Q: The target is valyl-tRNA synthetase from Alphaproteobacteria, with this sequence: MEINTVNPRDFQVIQGYGDGGFRISGQRHEGPVLVLPSRTLAWPVFDLAAATAESFSALADERPPIEVLLLGTGARMRTIAPSLRRALRDLYGVTVEVMDSGAACRTYNVLVAELRPVAAALLATGP

The starting minibinder is: SIREIYDRAVKKFRRKIKEKGLSSDSPNIRLYIILLELLTSFLYEKMKENEEAFEEAARMSFEEIKEELRRRVKEKYPEYLELVEKILFS

Predicted starting complex, target first:
Amino acid sequence: MEINTVNPRDFQVIQGYGDGGFRISGQRHEGPVLVLPSRTLAWPVFDLAAATAESFSALADERPPIEVLLLGTGARMRTIAPSLRRALRDLYGVTVEVMDSGAACRTYNVLVAELRPVAAALLATGP
Amino acid sequence: SIREIYDRAVKKFRRKIKEKGLSSDSPNIRLYIILLELLTSFLYEKMKENEEAFEEAARMSFEEIKEELRRRVKEKYPEYLELVEKILFS
Repeated sequence: MEINTVNPRDFQVIQGYGDGGFRISGQRHEGPVLVLPSRTLAWPVFDLAAATAESFSALADERPPIEVLLLGTGARMRTIAPSLRRALRDLYGVTVEVMDSGAACRTYNVLVAELRPVAAALLATGP
Repeated sequence: SIREIYDRAVKKFRRKIKEKGLSSDSPNIRLYIILLELLTSFLYEKMKENEEAFEEAARMSFEEIKEELRRRVKEKYPEYLELVEKILFS
């Protein structure tokens, strides 16, 4: 699902989060999202334990290649399997930084404004 | 505006730690990301308290911010505490 058309010099900015969703570049998104500098996608991962490397496959298409993936684990920080972290590095070349989703939103905005190739995979914080 | 004050506080911090060799282009990018997370979380917490608490936090000196972030690193990312002390407090 592509939410908007992006000029290569324009990047997605996360404006808010809560109530099961996010406000990103002027649009409301319900449920989990994968935020790339060029576009925001619905991310069909509602349970972190069910995430696999394939869950992040949109990373492969982004240009320039994403270097840092911020993983927002919802309202609280959760961990991911070392094997998933390794798979993401091996398949997509990303360094994964795990934090709660609110922190990920704020950190993404700083890094993307620095023109760093960053993405954010975000579980919703809930009500 | 609150957004402008926030953005200036973050930019000031980024400038100060760049003088210490920390930026999105540096070898210690993981520490850089962690410090950004902790800073922005701290500012957000103060913003939620009230406008006065936020403005006070946004006016903190770099030395005061370093102390707050050291506390948060010790609690949340203790494996980075030695590196933080080496880079920011040496």

A: All the structures and binding outcomes discussed here are computed predictions, not measurements.

Q: What does the first trial, Thr40 to Asp in the binder's second helix, do?

A: It is predicted to impair binding. Thr40 rests against the target's Arg106, and Asp adds a salt bridge to it and a contact with target Ala103. However, binder Ser41 and Tyr44 lose their hydrogen bonds to the target, and binder Leu36 leaves target Val110. Those losses may outweigh the new charge pair.

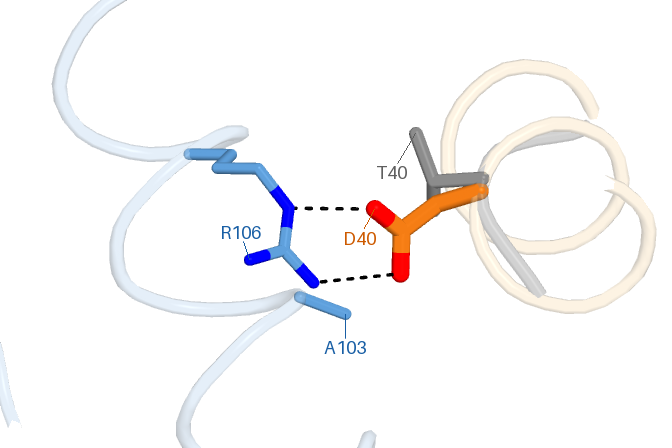
Thr40 to Asp near target Ala103 and Arg106, with the old side chain gray, the new one orange and target residues blue. Here and below, any dashes link polar atoms that lie close in one sampled model; only those that persist from model to model count as bonds in the text.

Q: What about Ile33 to Tyr, in the same helix?

A: It comes out far behind in the prediction. Ile33 sits against the target's Val68, Glu97 and Leu111. The variant cannot be placed reliably, so its contacts are unknown, but a large ring with a hydroxyl may fit this mostly nonpolar patch poorly.

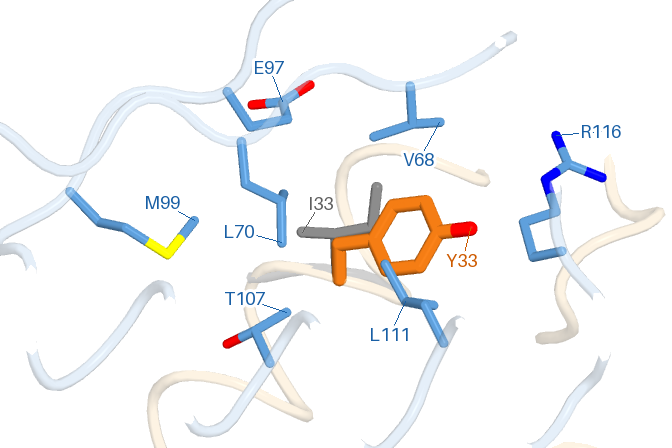
Ile33 to Tyr, overlaid on the parent's pose near target Val68, Glu97 and Leu111.

Q: How does Ser24 to Phe, in a binder loop, fare?

A: It is predicted to improve binding greatly, and this variant becomes the parent sequence. Ser24 makes a hydrogen bond to target Glu114 and a backbone hydrogen bond with target Arg116. Phe gives these up and lies against the target's Glu67, Val68, Leu111, Arg116 and Pro117. Burying that broad surface probably explains the gain. Other contacts shift too: binder Leu36, Lys76 and Tyr77 now reach target Leu111, Asp100 and Met77, respectively.

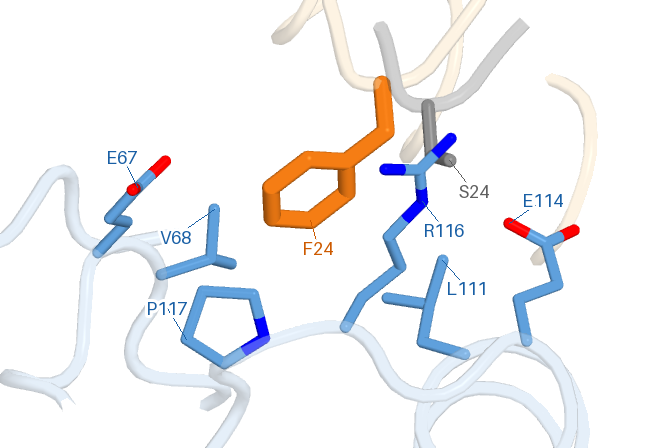
Ser24 to Phe among target Glu67, Val68, Leu111, Glu114, Arg116 and Pro117.

Q: With Phe24 in place, what does Tyr44 to Gly do?

A: This replacement is predicted to be strongly deleterious. From the second helix, Tyr44 hydrogen-bonds to target Tyr17 and leans on target Arg106. Gly has no side chain to do either, and it may also weaken the helix.

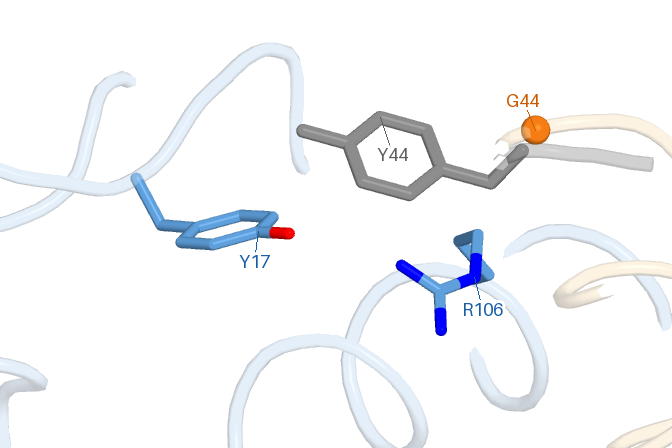
Tyr44 to Gly beside target Tyr17 and Arg106.

Q: And Arg30 to Met, earlier in that helix?

A: It falls far behind the parent sequence in the prediction. Arg30 forms a salt bridge with target Glu97, despite lying near the target's positive Arg85. Met still touches target Thr95 and Glu97 but cannot pair charges, which suggests the salt bridge is worth more than relief from that repulsion.

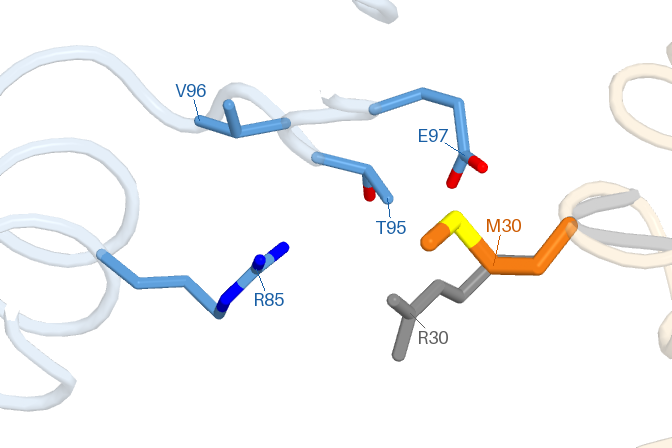
Arg30 to Met with target Arg85, Thr95 and Glu97.

Q: What happens with Leu36 to Lys?

A: It is predicted to impair binding severely. Leu36, midway along the second helix, meets the target's Val110 and Leu111. No dependable arrangement of the complex emerges with Lys, plausibly because burying a charge against these hydrophobic residues is costly.

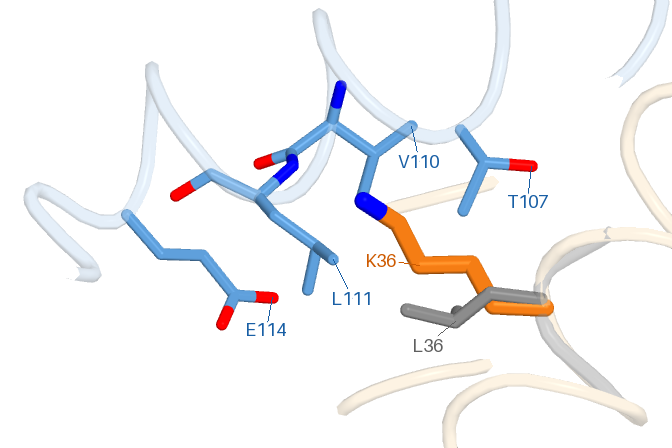
Leu36 to Lys, overlaid on the parent's pose near target Val110 and Leu111.

Q: In the binder's first helix, how does Arg14 to Tyr do?

A: It comes out behind in the prediction. Tyr keeps Arg14's contact with target Glu114 but not its salt bridge. Farther away, binder Lys76 loses its salt bridge and binder Tyr77 its packing. The contacts alone do not show whether these losses or the ring's bulk matter more.

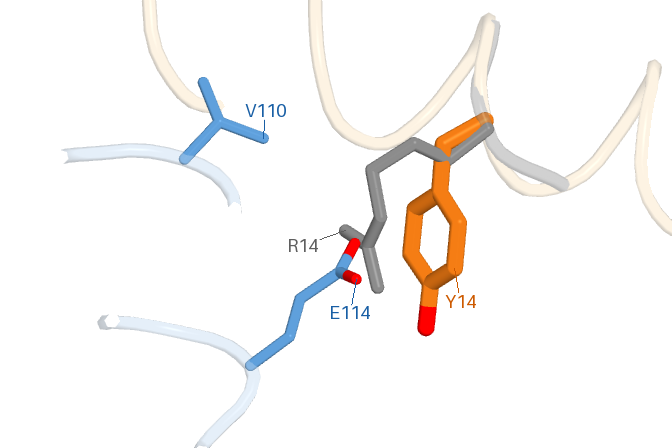
Arg14 to Tyr next to target Val110 and Glu114.

Q: What does Lys76 to Phe, in the fourth helix, give?

A: It is predicted to be highly deleterious. Lys76 lies against target Met77 and pairs with target Asp100, whereas Phe makes no lasting contact. The lost interactions may contribute, though an aromatic ring might also sit poorly in this part of the binder.

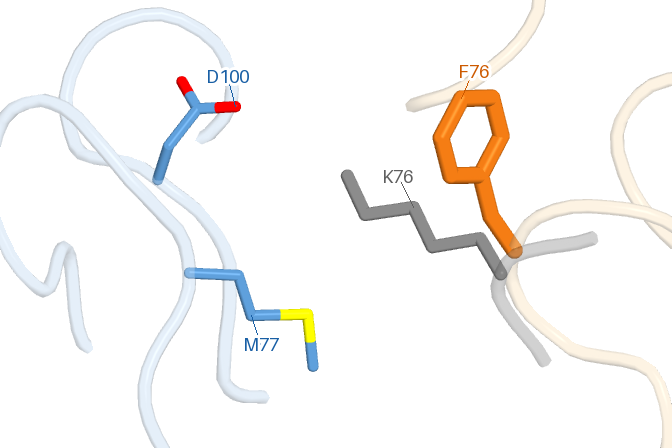
Lys76 to Phe near target Met77 and Asp100.

Q: And Ser41 to Asn, back in the second helix?

A: The replacement is predicted to be neutral, so Ser stays. Both small polar residues hydrogen-bond to target Arg106. The salt bridge from binder Lys76 and the packing of binder Tyr77 disappear without evident cost, so losing that bridge probably does not fully explain the previous trial.

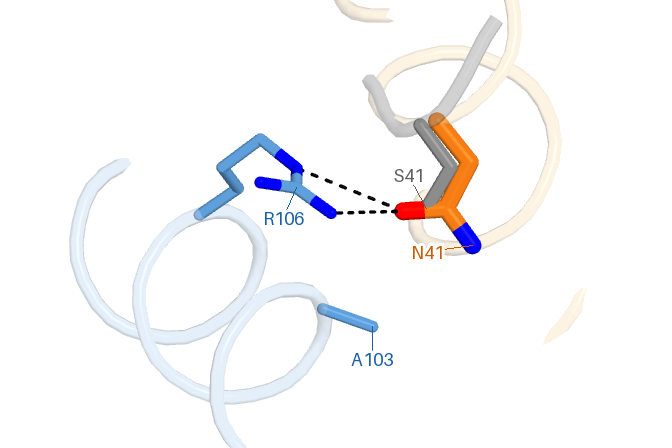
Ser41 to Asn beside target Ala103 and Arg106.

Q: What is the result of Phe24 to Leu?

A: The prediction puts it far behind. Leu still touches the target's Leu111 and Arg116 but misses Glu67, Val68 and Pro117. Since Ser also does much less well than Phe, the site seems to reward the ring's breadth, beyond hydrophobicity alone.

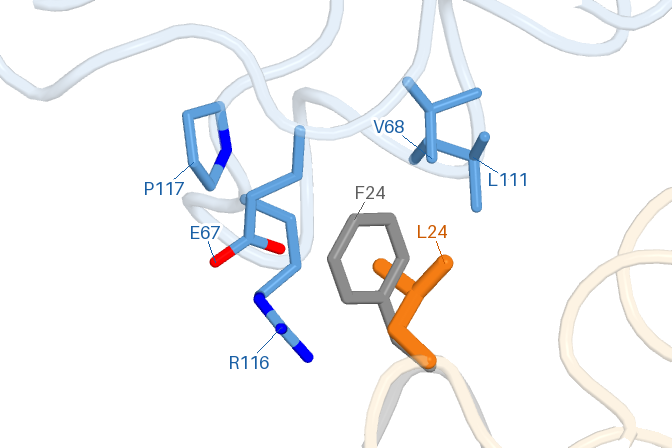
Phe24 to Leu among target Glu67, Val68, Leu111, Arg116 and Pro117.

Q: How about Glu63 to Asp, in the fourth helix?

A: It comes out level in the prediction and is not kept. Neither residue has a steady partner on the target, and shortening the side chain preserves its charge.

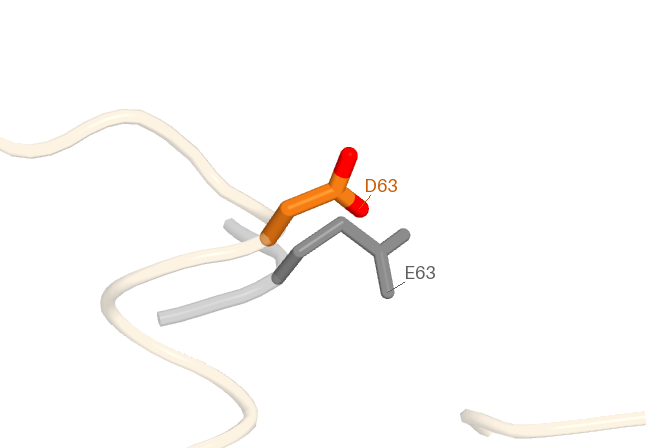
Glu63 to Asp, with no target residue close enough to show.

Q: And Ile5 to Glu, in the first helix?

A: It is predicted to be deleterious. Neither residue engages the target consistently, and although binder Lys76 loses its salt bridge, the contacts offer no clear explanation. Replacing a hydrophobic side chain with a charged one might disturb the binder's own packing.

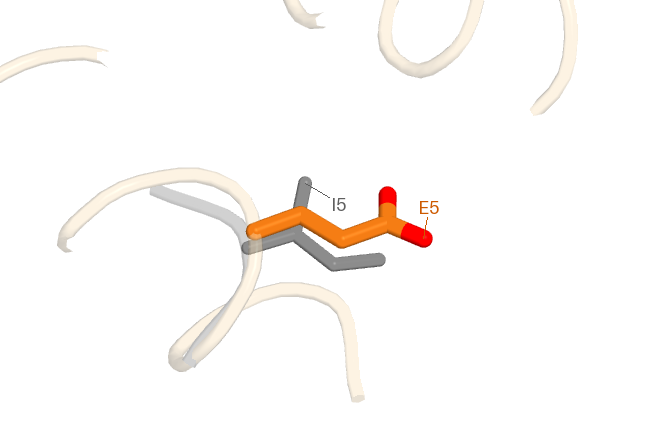
Ile5 to Glu, with no target residue in range.

Q: What does Val10 to Trp do in that helix?

A: This trial comes out behind in the prediction. Both residues touch target Val110, so the much larger ring finds no new partner. Crowding is a possible cause, but the contacts do not establish it.

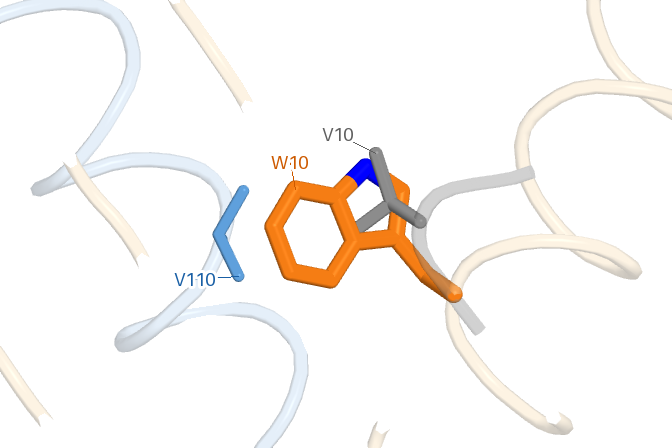
Val10 to Trp against target Val110.

Q: How does Arg14 to Val fare?

A: It is predicted to be beneficial, and Val14 joins Phe24 in the parent sequence. Val gives up the salt bridge to target Glu114 and only grazes that residue and target Val110. Binder Lys76 and Tyr77 lose the same contacts as with Tyr14, so those shared losses cannot explain the opposite outcomes. A compact side chain may simply fit here better than a long or bulky one.

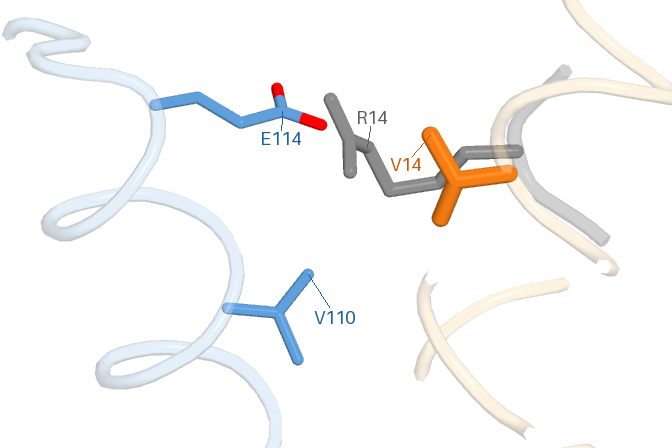
Arg14 to Val next to target Val110 and Glu114.

Q: What about Arg30 to Lys?

A: It is predicted to leave binding about the same, and Arg remains. Lys stays against target Glu97 and near target Arg85, though without a defined salt bridge or the contact with target Thr95. Taken with Met, this suggests that positive charge near Glu97 matters more than the exact pairing geometry.

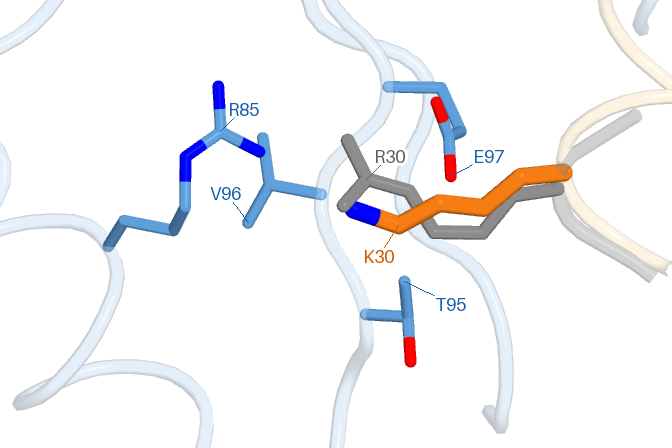
Arg30 to Lys with target Arg85, Thr95 and Glu97.

Q: And its neighbour, Ile29 to Arg?

A: It comes out ahead in the prediction and is carried into the parent sequence. Ile29 only brushes target Val68, while Arg reaches target Glu67 to form a salt bridge. That pairing appears to outweigh the packing lost between binder Val10 and target Val110, and between binder Arg30 and target Thr95.

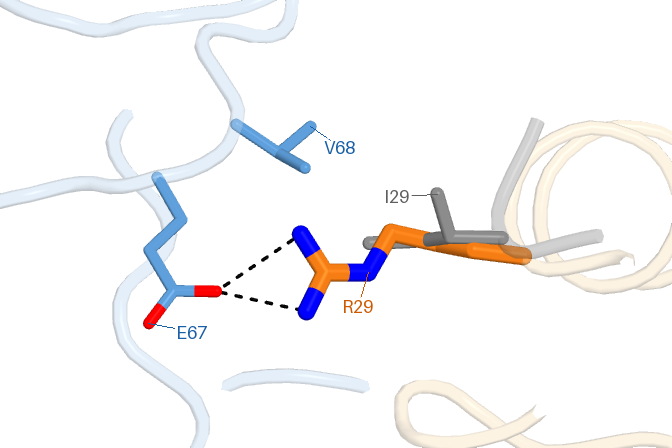
Ile29 to Arg near target Glu67 and Val68.

Q: What does Tyr77 to Val, in a binder loop, do?

A: It is predicted to be neutral, so Tyr is retained. In this parent sequence, Tyr77 makes only glancing contact with target Met77 and Val98, so there is probably little to lose when Val falls short of them.

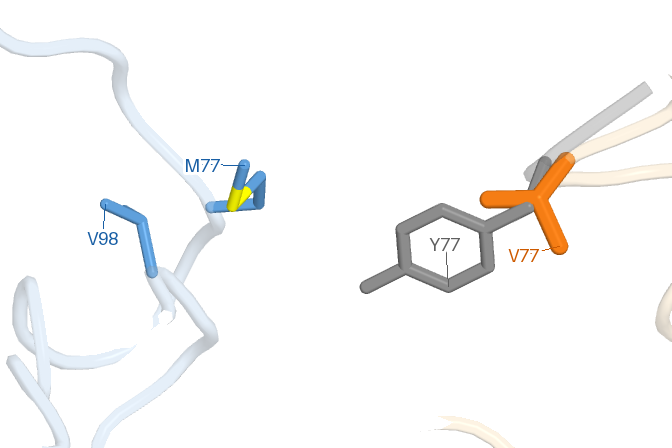
Tyr77 to Val near target Met77 and Val98.

Q: Which design is best overall?

A: The one combining Ser24 to Phe, Arg14 to Val and Ile29 to Arg comes out far ahead of the start in the prediction, with a confidently modelled interface. Its sequence is: SIREIYDRAVKKFVRKIKEKGLSFDSPNRRLYIILLELLTSFLYEKMKENEEAFEEAARMSFEEIKEELRRRVKEKYPEYLELVEKILFS

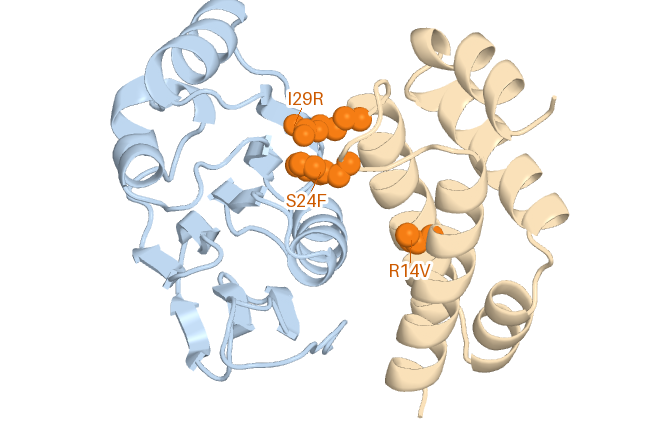
The final complex, with the target pale blue, the binder pale orange and side chains that differ from the start as orange spheres.

Q: What does this target want from a binder?

A: The predictions favor an interface carried by the binder's second helix and the loop before it. In the loop, they favor a broad aromatic Phe24 against target Val68, Arg116 and Pro117. Along the helix, they favor aliphatic Ile33 and Leu36 against target Val68, Val110 and Leu111, and Tyr44 against target Tyr17 and Arg106. Positive side chains at binder positions 29 and 30 complement target Glu67 and Glu97. Small, uncharged polar residues at binder positions 40 and 41 suit target Arg106, and compact Val does best among the residues tried at binder positions 10 and 14.

Within the binder, the predictions argue against shrinking Phe24 or Tyr44, putting large rings at positions 10, 14, 33 or 76, adding charge at 5, 36 or 40, and removing it at 30. A salt bridge is best judged along with its surroundings, since gaining one can accompany weaker predicted binding and losing one can accompany stronger.